The binder covers a helical surface of a TCTP domain-containing protein from Chlorophyta, where nonpolar side chains lie among lysines and a few acidic residues. It is an 84-residue minibinder that meets this surface with its first two helices. All structures and outcomes here come from a prediction model, and real binding may differ.

Target sequence: MLIYTDLLTGDEMIADSYDLKEVEDAFFFEVEGSWVTVGDVDVDIGANPSAEEADEGTESTSRKVVDVVDSFRLVEQSGYDKKSFMGYIKPWLTKVVEKLPEDKQAEFKSKAQAAIKFLISKIKDLQFFSGESMDPDGTLCYAYYKEGAAQPTFLFPKYALKEQKC

Starting binder: SSEEEDDDDDDDDDDVLRELYIFLAEMLLRQLFDLRRRIRSADSSNSRRLRAIAREIIEFLEQMAREDPDFREAFREMMEAFQQ

In silico complex, binder last:
């Protein structure tokens, strides 16, 4: 199994146990997340879901989470507008370039324009996630819902990921 | 400019995307400048590798300049400074 870690922080971000599609000229790994219940009880009730199995007067012992977020302990961050995102992305571009092999630096810069334009075009609909360390200098991944989707789509900047064999 | 809100949204997108284009172009030009300096002192095999990277950078910047009229003027100024 390959774990992909943040080139900038070493945080684990995603793994090849997920179906990693490449999108935006291979700038991103695209991963479909799934809402799952953690800490749930076994619920074998015919065709209809039951709402009556929760404890009354106390909070449920189970919770719904997105599998990718839970598996990699990703931490949702405050959203950005277009201008504040530039304040994050320009330093991030610089840091990634500094850590890339030279033959990848030009490739990364030449593809970043279209990839970041794609993010900006949907910035109001993006959720932003840091790795577990919540390092403000670290790489973010991005989530949004495709039209009509019940499950979120995650984008990980592939150039900022480093393969780690476990 | 109009008091209408549609002008603000379009201008913000264009301004942000132009800022990004210029930022990336400047980074690429700095890499190109470094490559030119290193090509002068490289042996023949390393020189060939560095020239290949430089050519790809130049081709990409020229494509940007052809496709974006607002960038074309900024690119021309950057290339003029680069050739000094």
């Amino acid at each position: 199994m390959l774990i992909y870690t943040d080139l900038l922080t070493g945080d684990e971000m995603i793994a090849d146990s997920y179906d990693l599609k490449e999108v935006e000229d291979a700038f991103f790994f695209e991963v479909e997340g799934s809402w799952v219940t953690v800490g749930d009880v076994d619920v074998d009730i015919g065709a209809n879901p039951s709402a009556e199995e929760a404890d009354e007067g106390t909070e449920s012992t189970s919770r719904k989470v997105v599998d990718v977020v839970d598996s990699f302990r990703l931490v949702e961050q405050s959203g950005y507008d277009k201008k504040s995102f530039m304040g994050y992305i320009k330093p991030w571009l610089t840091k990634v370039v500094e850590k890339l092999p030279e033959d990848k630096q030009a490739e990364f810069k030449s593809k970043a324009q279209a990839a970041i334009k794609f993010l900006i075009s949907k910035i109001k609909d993006l959720q932003f996630f840091s790795g577990e360390s919540m390092d403000p200098d670290g790489t973010l991944c991005y989530a949004y819902y495709k039209e009509g989707a019940a499950q979120p789509t995650f984008l990980f900047p592939k150039y900022a990921l480093k393969e780690q064999k476990c | 400019s109009s008091e209408e809100e549609d002008d603000d949204d379009d201008d913000d997108d264009d301004d942000v995307l132009r800022e990004l284009y210029i930022f990336l172009a400047e980074m690429l030009l700095r890499q190109l400048f470094d490559l030119r300096r290193r090509i002068r002192s490289a042996d023949s095999s390393n020189s060939r590798r560095l020239r290949a990277i430089a050519r790809e950078i130049i081709e990409f910047l020229e494509q940007m300049a052809r496709e974006d009229p607002d960038f074309r003027e900024a690119f021309r100024e950057m290339m003029e400074a680069f050739q000094q």

Each round edits the template, the best binder so far, and is compared with it.

## Round 1: positions 20, 24 and 49

Problem: Do Leu20 to Phe, Leu24 to Arg and Arg49 to Met make the binder less effective?

Solution: Yes, it is predicted to be less effective, so the template stays. Leu20 lies against target Met86 and Ile116, and Phe also reaches Ile89, Leu93, Ala112 and Gln113. Arg24 keeps the leucine's neighbours and adds hydrogen bonds to target Gln113 and the Lys109 backbone. Met49 gives up a salt bridge with target Glu102, and binder Tyr21 loses its hydrogen bond to Gln113. Crowding or a partly buried charge may outweigh the added contacts, but no edit is isolated.

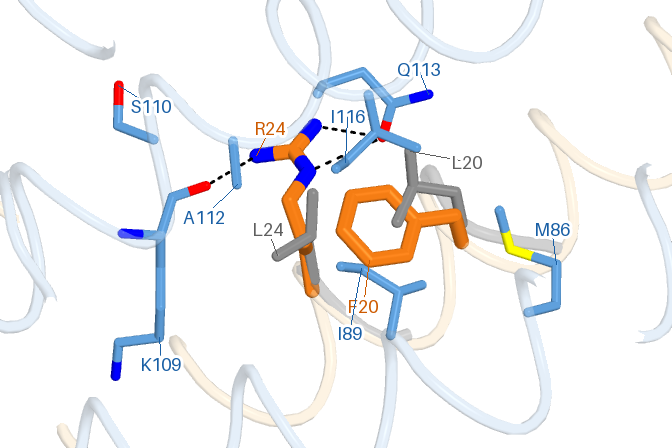
Leu20 to Phe and Leu24 to Arg near target Met86, Lys109, Gln113 and Ile116, with old side chains gray, new ones orange and target residues blue. Dashes in these pictures mark polar contacts in a single prediction; the text counts only contacts that most of the models share.

## Round 2: position 53

Problem: Say whether Ile53 to Gln raises binding.

Solution: It doesn't; predicted binding is flat, and the edit is dropped. Ile53, in the second helix, rests against target Glu102 and Asp103, which Gln only grazes. Binder Phe60 meanwhile gains contact with target Ala106 and Glu107, which may compensate.

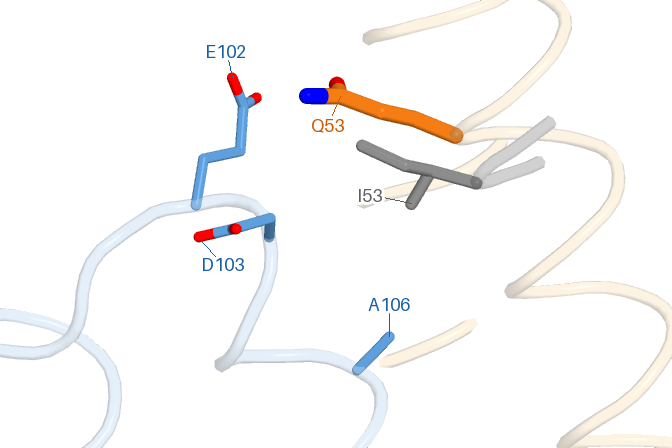
Ile53 to Gln beside target Glu102, Asp103 and Ala106.

## Round 3: position 38

Problem: Would Arg38 to Glu likely compromise the binder's hold?

Solution: Unlikely; the modelled hold stays about the same, and the template keeps Arg. A salt bridge with target Glu102 becomes a pairing of like charges, while binder Asp34 is no longer close to that glutamate. That relief, or screening by water, may explain why reversing the charge matters so little.

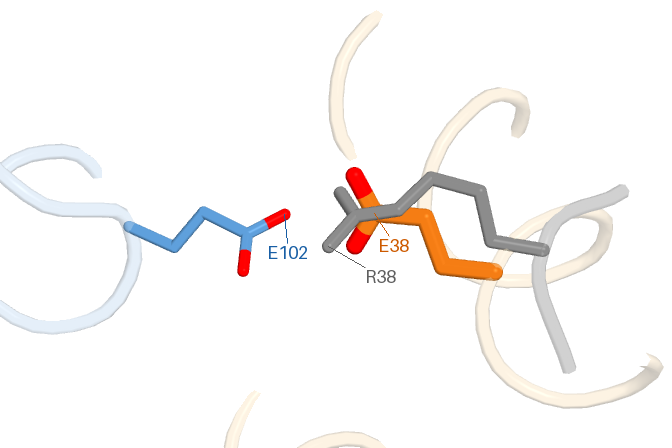
Arg38 to Glu near target Glu102.

## Round 4: positions 13, 47 and 68

Problem: What's the binding outcome of Asp13 to Glu, Ser47 to Ala and Asp68 to Asn?

Solution: A predicted improvement, and all three edits enter the template. Glu13, one carbon longer than Asp, keeps the salt bridge with target Lys82 and also reaches Ile120. Asn68, in a loop, gains a hydrogen bond to target Gln113 as binder Tyr21 loses its own. Position 47 makes no lasting contact either way. The longer reach or the new bond could be responsible, and this round cannot separate them.

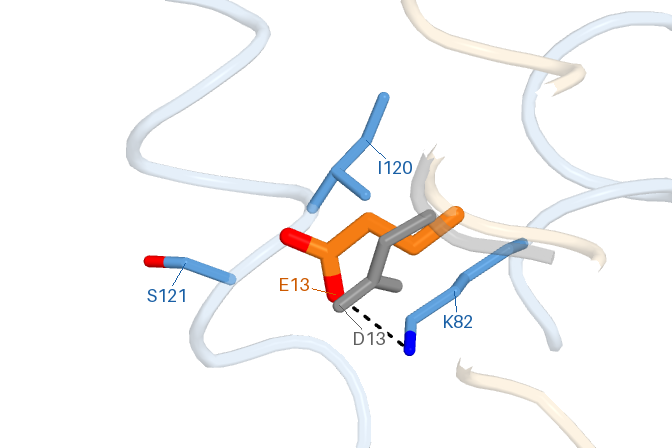
Asp13 to Glu with target Lys82, Ile120 and Ser121.

## Round 5: positions 17, 19 and 28

Problem: Do Leu17 to Phe, Glu19 to Ile and Leu28 to Val render the binder less effective?

Solution: Yes, far less effective by prediction, and none is kept. Phe17 adds target Ile120 to its contact with Lys117, while binder Glu13 and Val16 lose Ile120. Ile19 touches target Leu93, giving up Met86 and the salt bridge with Lys90. The shorter Val28 no longer reaches target Ala106 and Lys109. These losses along the first helix plausibly add up, though their shares are unknown.

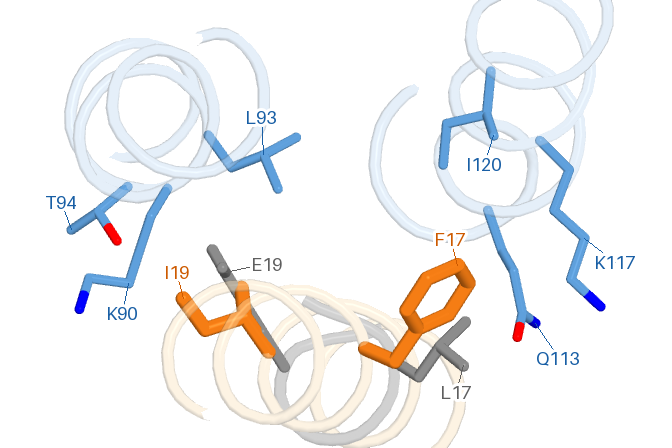
Glu19 to Ile and Leu17 to Phe near target Lys90, Leu93, Lys117 and Ile120, with the old binder laid onto the new pose.

## Round 6: positions 16, 27 and 28

Problem: Say whether Val16 to Arg, Met27 to Gln and Leu28 to Trp raise binding.

Solution: They don't; they lower predicted binding sharply, and the template stands. Val16 nestles among target Lys82, Lys83, Met86 and Ile120, whereas Arg keeps only Lys82 and Met86 and brings positive charge to a lysine-rich spot. Gln27 retains the contacts with target Lys109 but loses Val97. Trp28 trades target Ala106 for Ser110. Charge, lost nonpolar contact and bulk could each contribute.

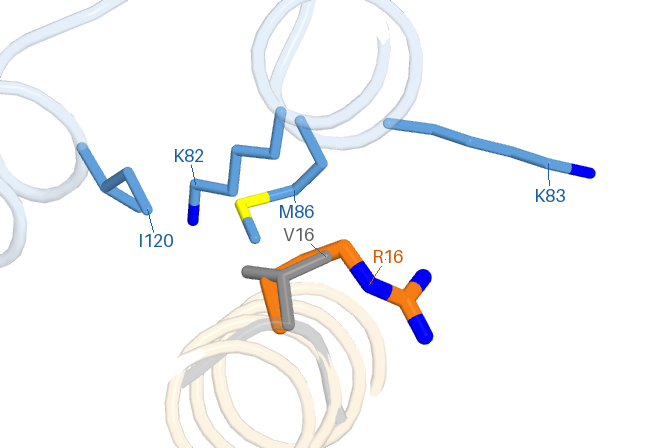
Val16 to Arg among target Lys82, Lys83, Met86 and Ile120.

## Round 7: positions 20, 53 and 60

Problem: Would Leu20 to Arg, Ile53 to Gly and Phe60 to His likely compromise the hold?

Solution: Yes, the predicted hold is far weaker, and the edits are discarded. The variant cannot be placed reliably, so its contacts are unknown. In the template, Leu20 meets target Met86, Gln113 and Ile116, Ile53 meets Glu102, and Phe60 meets Ala106, Glu107 and Ser110. Arg would put charge into a largely nonpolar site, Gly can loosen a helix, and His is more polar than Phe. Any of these may matter.

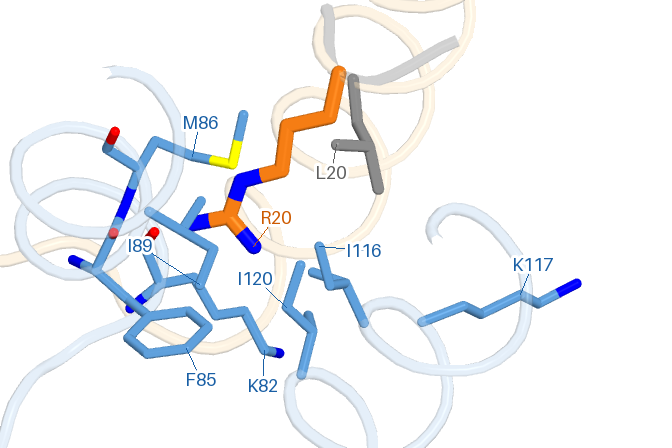
Leu20 to Arg near target Met86, Ile89 and Ile116, with the variant laid onto the earlier design's pose.

## Round 8: position 56

Problem: What's the binding outcome of Glu56 to Phe?

Solution: A computed improvement, and Phe56 joins the template. Glu56, in the second helix, has no lasting contact with the target. The ring lies across target Ala106, Glu107 and Ser110, and binder Phe60 now reaches Gln113. The small alanine and serine probably leave room for a flat ring, and removing an acid near Glu107 may also help.

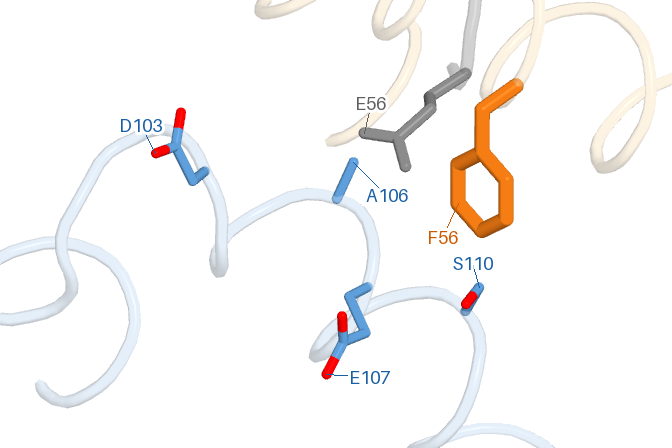
Glu56 to Phe with target Asp103, Ala106, Glu107 and Ser110.

## Round 9: position 31

Problem: Does Gln31 to Phe make the binder less effective?

Solution: Yes, it is expected to be much less effective, so Gln stays. Its amide hydrogen bonds to target Lys109. Phe cannot do so and lies against Glu102 and Ala106, while binder Phe56 loses Glu107 and Phe60 loses Gln113. The ring probably both removes the lysine's polar partner and disturbs the fit of the second helix.

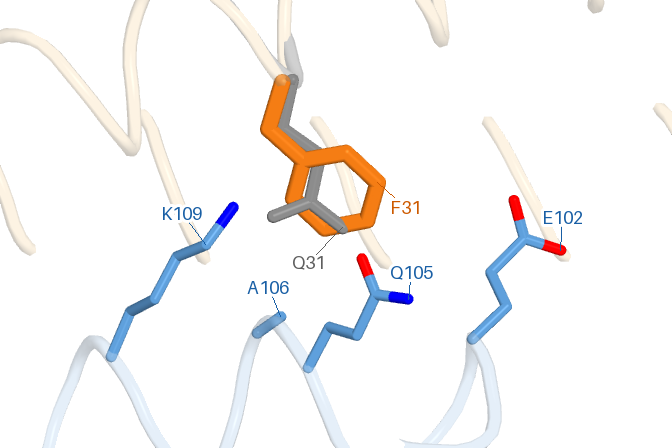
Gln31 to Phe among target Glu102, Gln105, Ala106 and Lys109.

## Round 10: positions 12, 27 and 79

Problem: Say whether Asp12 to Glu, Met27 to Leu and Met79 to Leu raise binding.

Solution: They don't; modelled binding is level, and the template is unchanged. Asp12 only brushes target Lys82 and Lys83, while Glu settles against Lys83. Leu27 keeps methionine's contact with target Lys109 and adds a backbone hydrogen bond. Position 79, in the third helix, stays off the interface. Binder Asp9 gains a salt bridge with target Lys82, yet these additions bring no evident benefit.

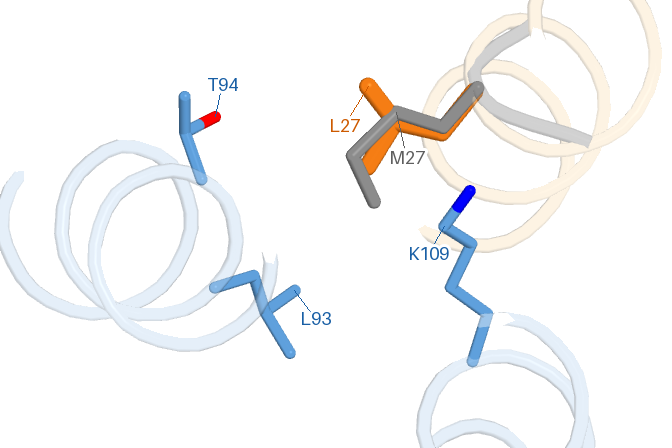
Met27 to Leu near target Leu93, Thr94 and Lys109.

## Round 11: positions 12, 24 and 38

Problem: Would Asp12 to Glu, Leu24 to Ile and Arg38 to Gln likely compromise the hold?

Solution: Unlikely; the predicted hold is much the same, and the edits are not adopted. Glu12 only skims target Lys83 this time. Ile24 meets target Lys109, Ala112 and Gln113 just as Leu does, suggesting that either nonpolar shape fits. Gln38 replaces the salt bridge to target Glu102 with a hydrogen bond.

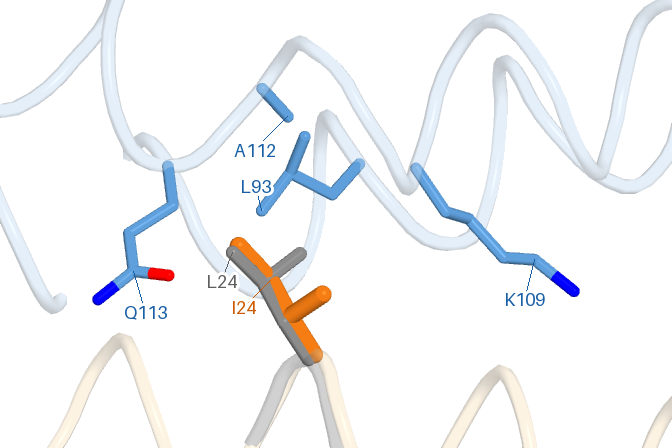
Leu24 to Ile with target Leu93, Lys109, Ala112 and Gln113.

## Round 12: position 44

Problem: What's the binding outcome of Ser44 to Gly?

Solution: No meaningful shift is predicted, and Ser remains. This second-helix position has no lasting contact with the target in either form, which probably explains the indifference.

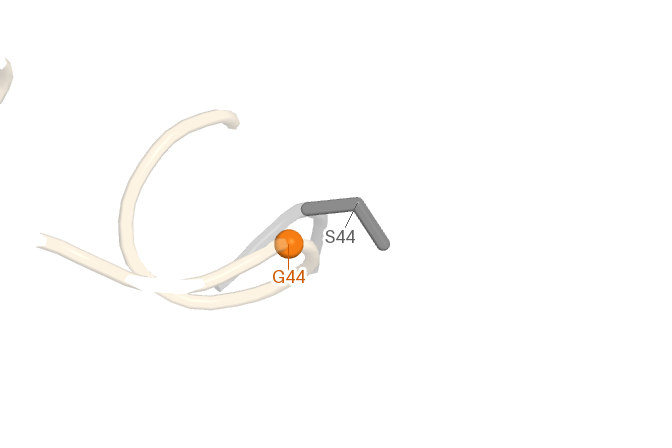
Ser44 to Gly, with no target residue close enough to be drawn.

## Round 13: positions 9, 17 and 60

Problem: Do Asp9 to Lys, Leu17 to Ile and Phe60 to Val render the binder less effective?

Solution: No, it is computed to be about equally effective, and the template stays. Lys9 loses a backbone hydrogen bond with target Lys82, and Ile17 preserves the contact with Lys117. The smaller Val60 keeps target Ser110 but not Gln113. Binder Gln31 and Ile53 gain contacts with target Glu102, perhaps offsetting the losses.

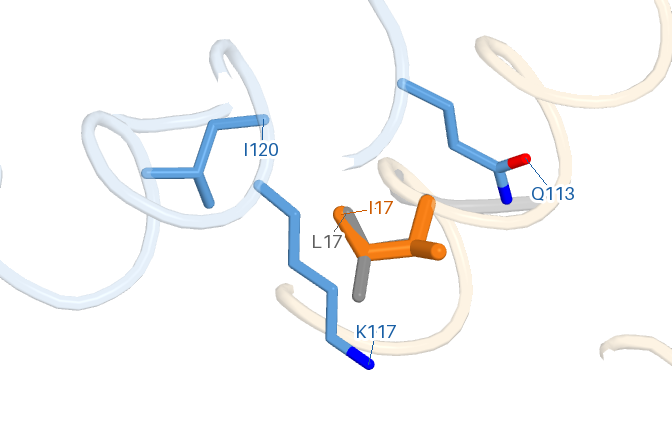
Leu17 to Ile beside target Gln113, Lys117 and Ile120.

## Round 14: position 49

Problem: Say whether Arg49 to Lys raises binding.

Solution: It doesn't; expected binding is flat, and Arg is retained. Lys keeps the charge but not the salt bridge with target Glu102. That bridge seems dispensable, hinting that the edits at 20 and 24 matter more than Met49 in round 1.

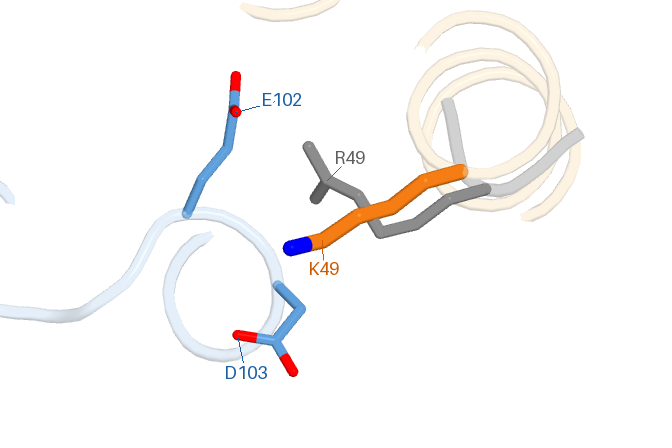
Arg49 to Lys near target Glu102 and Asp103.

## Round 15: position 38

Problem: Would Arg38 to Val likely compromise the hold?

Solution: Unlikely; the modelled hold hardly changes, and the template stands. Val loses contact with target Glu102, and binder Arg49 loses its salt bridge too, while the like-charged Asp34 is no longer nearby. With Glu, Gln and Val all tolerated at 38, this edge appears to contribute little.

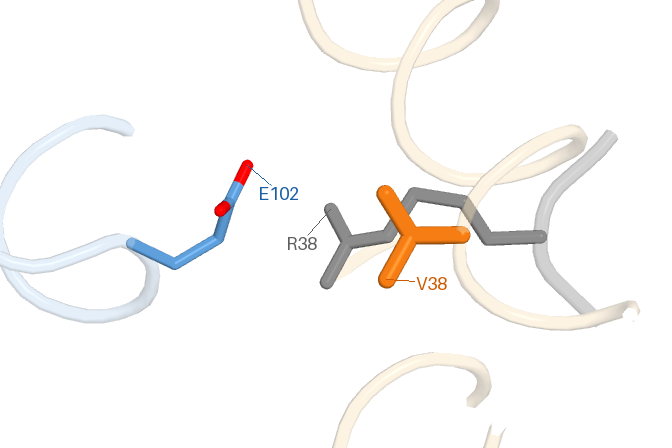
Arg38 to Val near target Glu102.

## What the target wants

The best design is the template from round 8, carrying Asp13 to Glu, Ser47 to Ala, Glu56 to Phe and Asp68 to Asn. It is predicted to bind far better than the start, with a confidently modelled interface, although Asn68's hydrogen bond does not persist.

Final binder: SSEEEDDDDDDDEDDVLRELYIFLAEMLLRQLFDLRRRIRSADSSNARRLRAIARFIIEFLEQMARENPDFREAFREMMEAFQQ

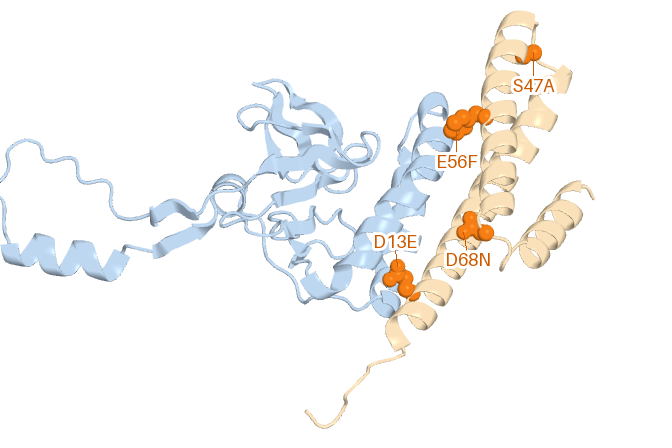
The whole final complex, with the target pale blue, the binder pale orange and side chains that differ from the start as orange spheres.

The predictions favor a nonpolar first-helix face, with binder Val16, Leu20, Phe23, Leu24 and Leu28 covering target Met86, Leu93, Ala106, Ala112, Ile116 and Ile120. Around it, they favor acidic side chains at binder positions 13 and 19, paired with target Lys82 and Lys90. The clearest single-edit evidence supports a hydrogen-bonding Gln31 facing target Lys109 and an aromatic Phe56 over Ala106, Glu107 and Ser110.

Similar nonpolar replacements appear tolerated at binder positions 17, 24 and 27, and salt bridges from 38 and 49 to target Glu102 appear optional. The predictions argue against Phe at 31. Less certainly, since these edits come in groups, they argue against Arg at 16, 20 or 24, Phe at 20, losing the acid at 19, and shrinking or enlarging Leu28.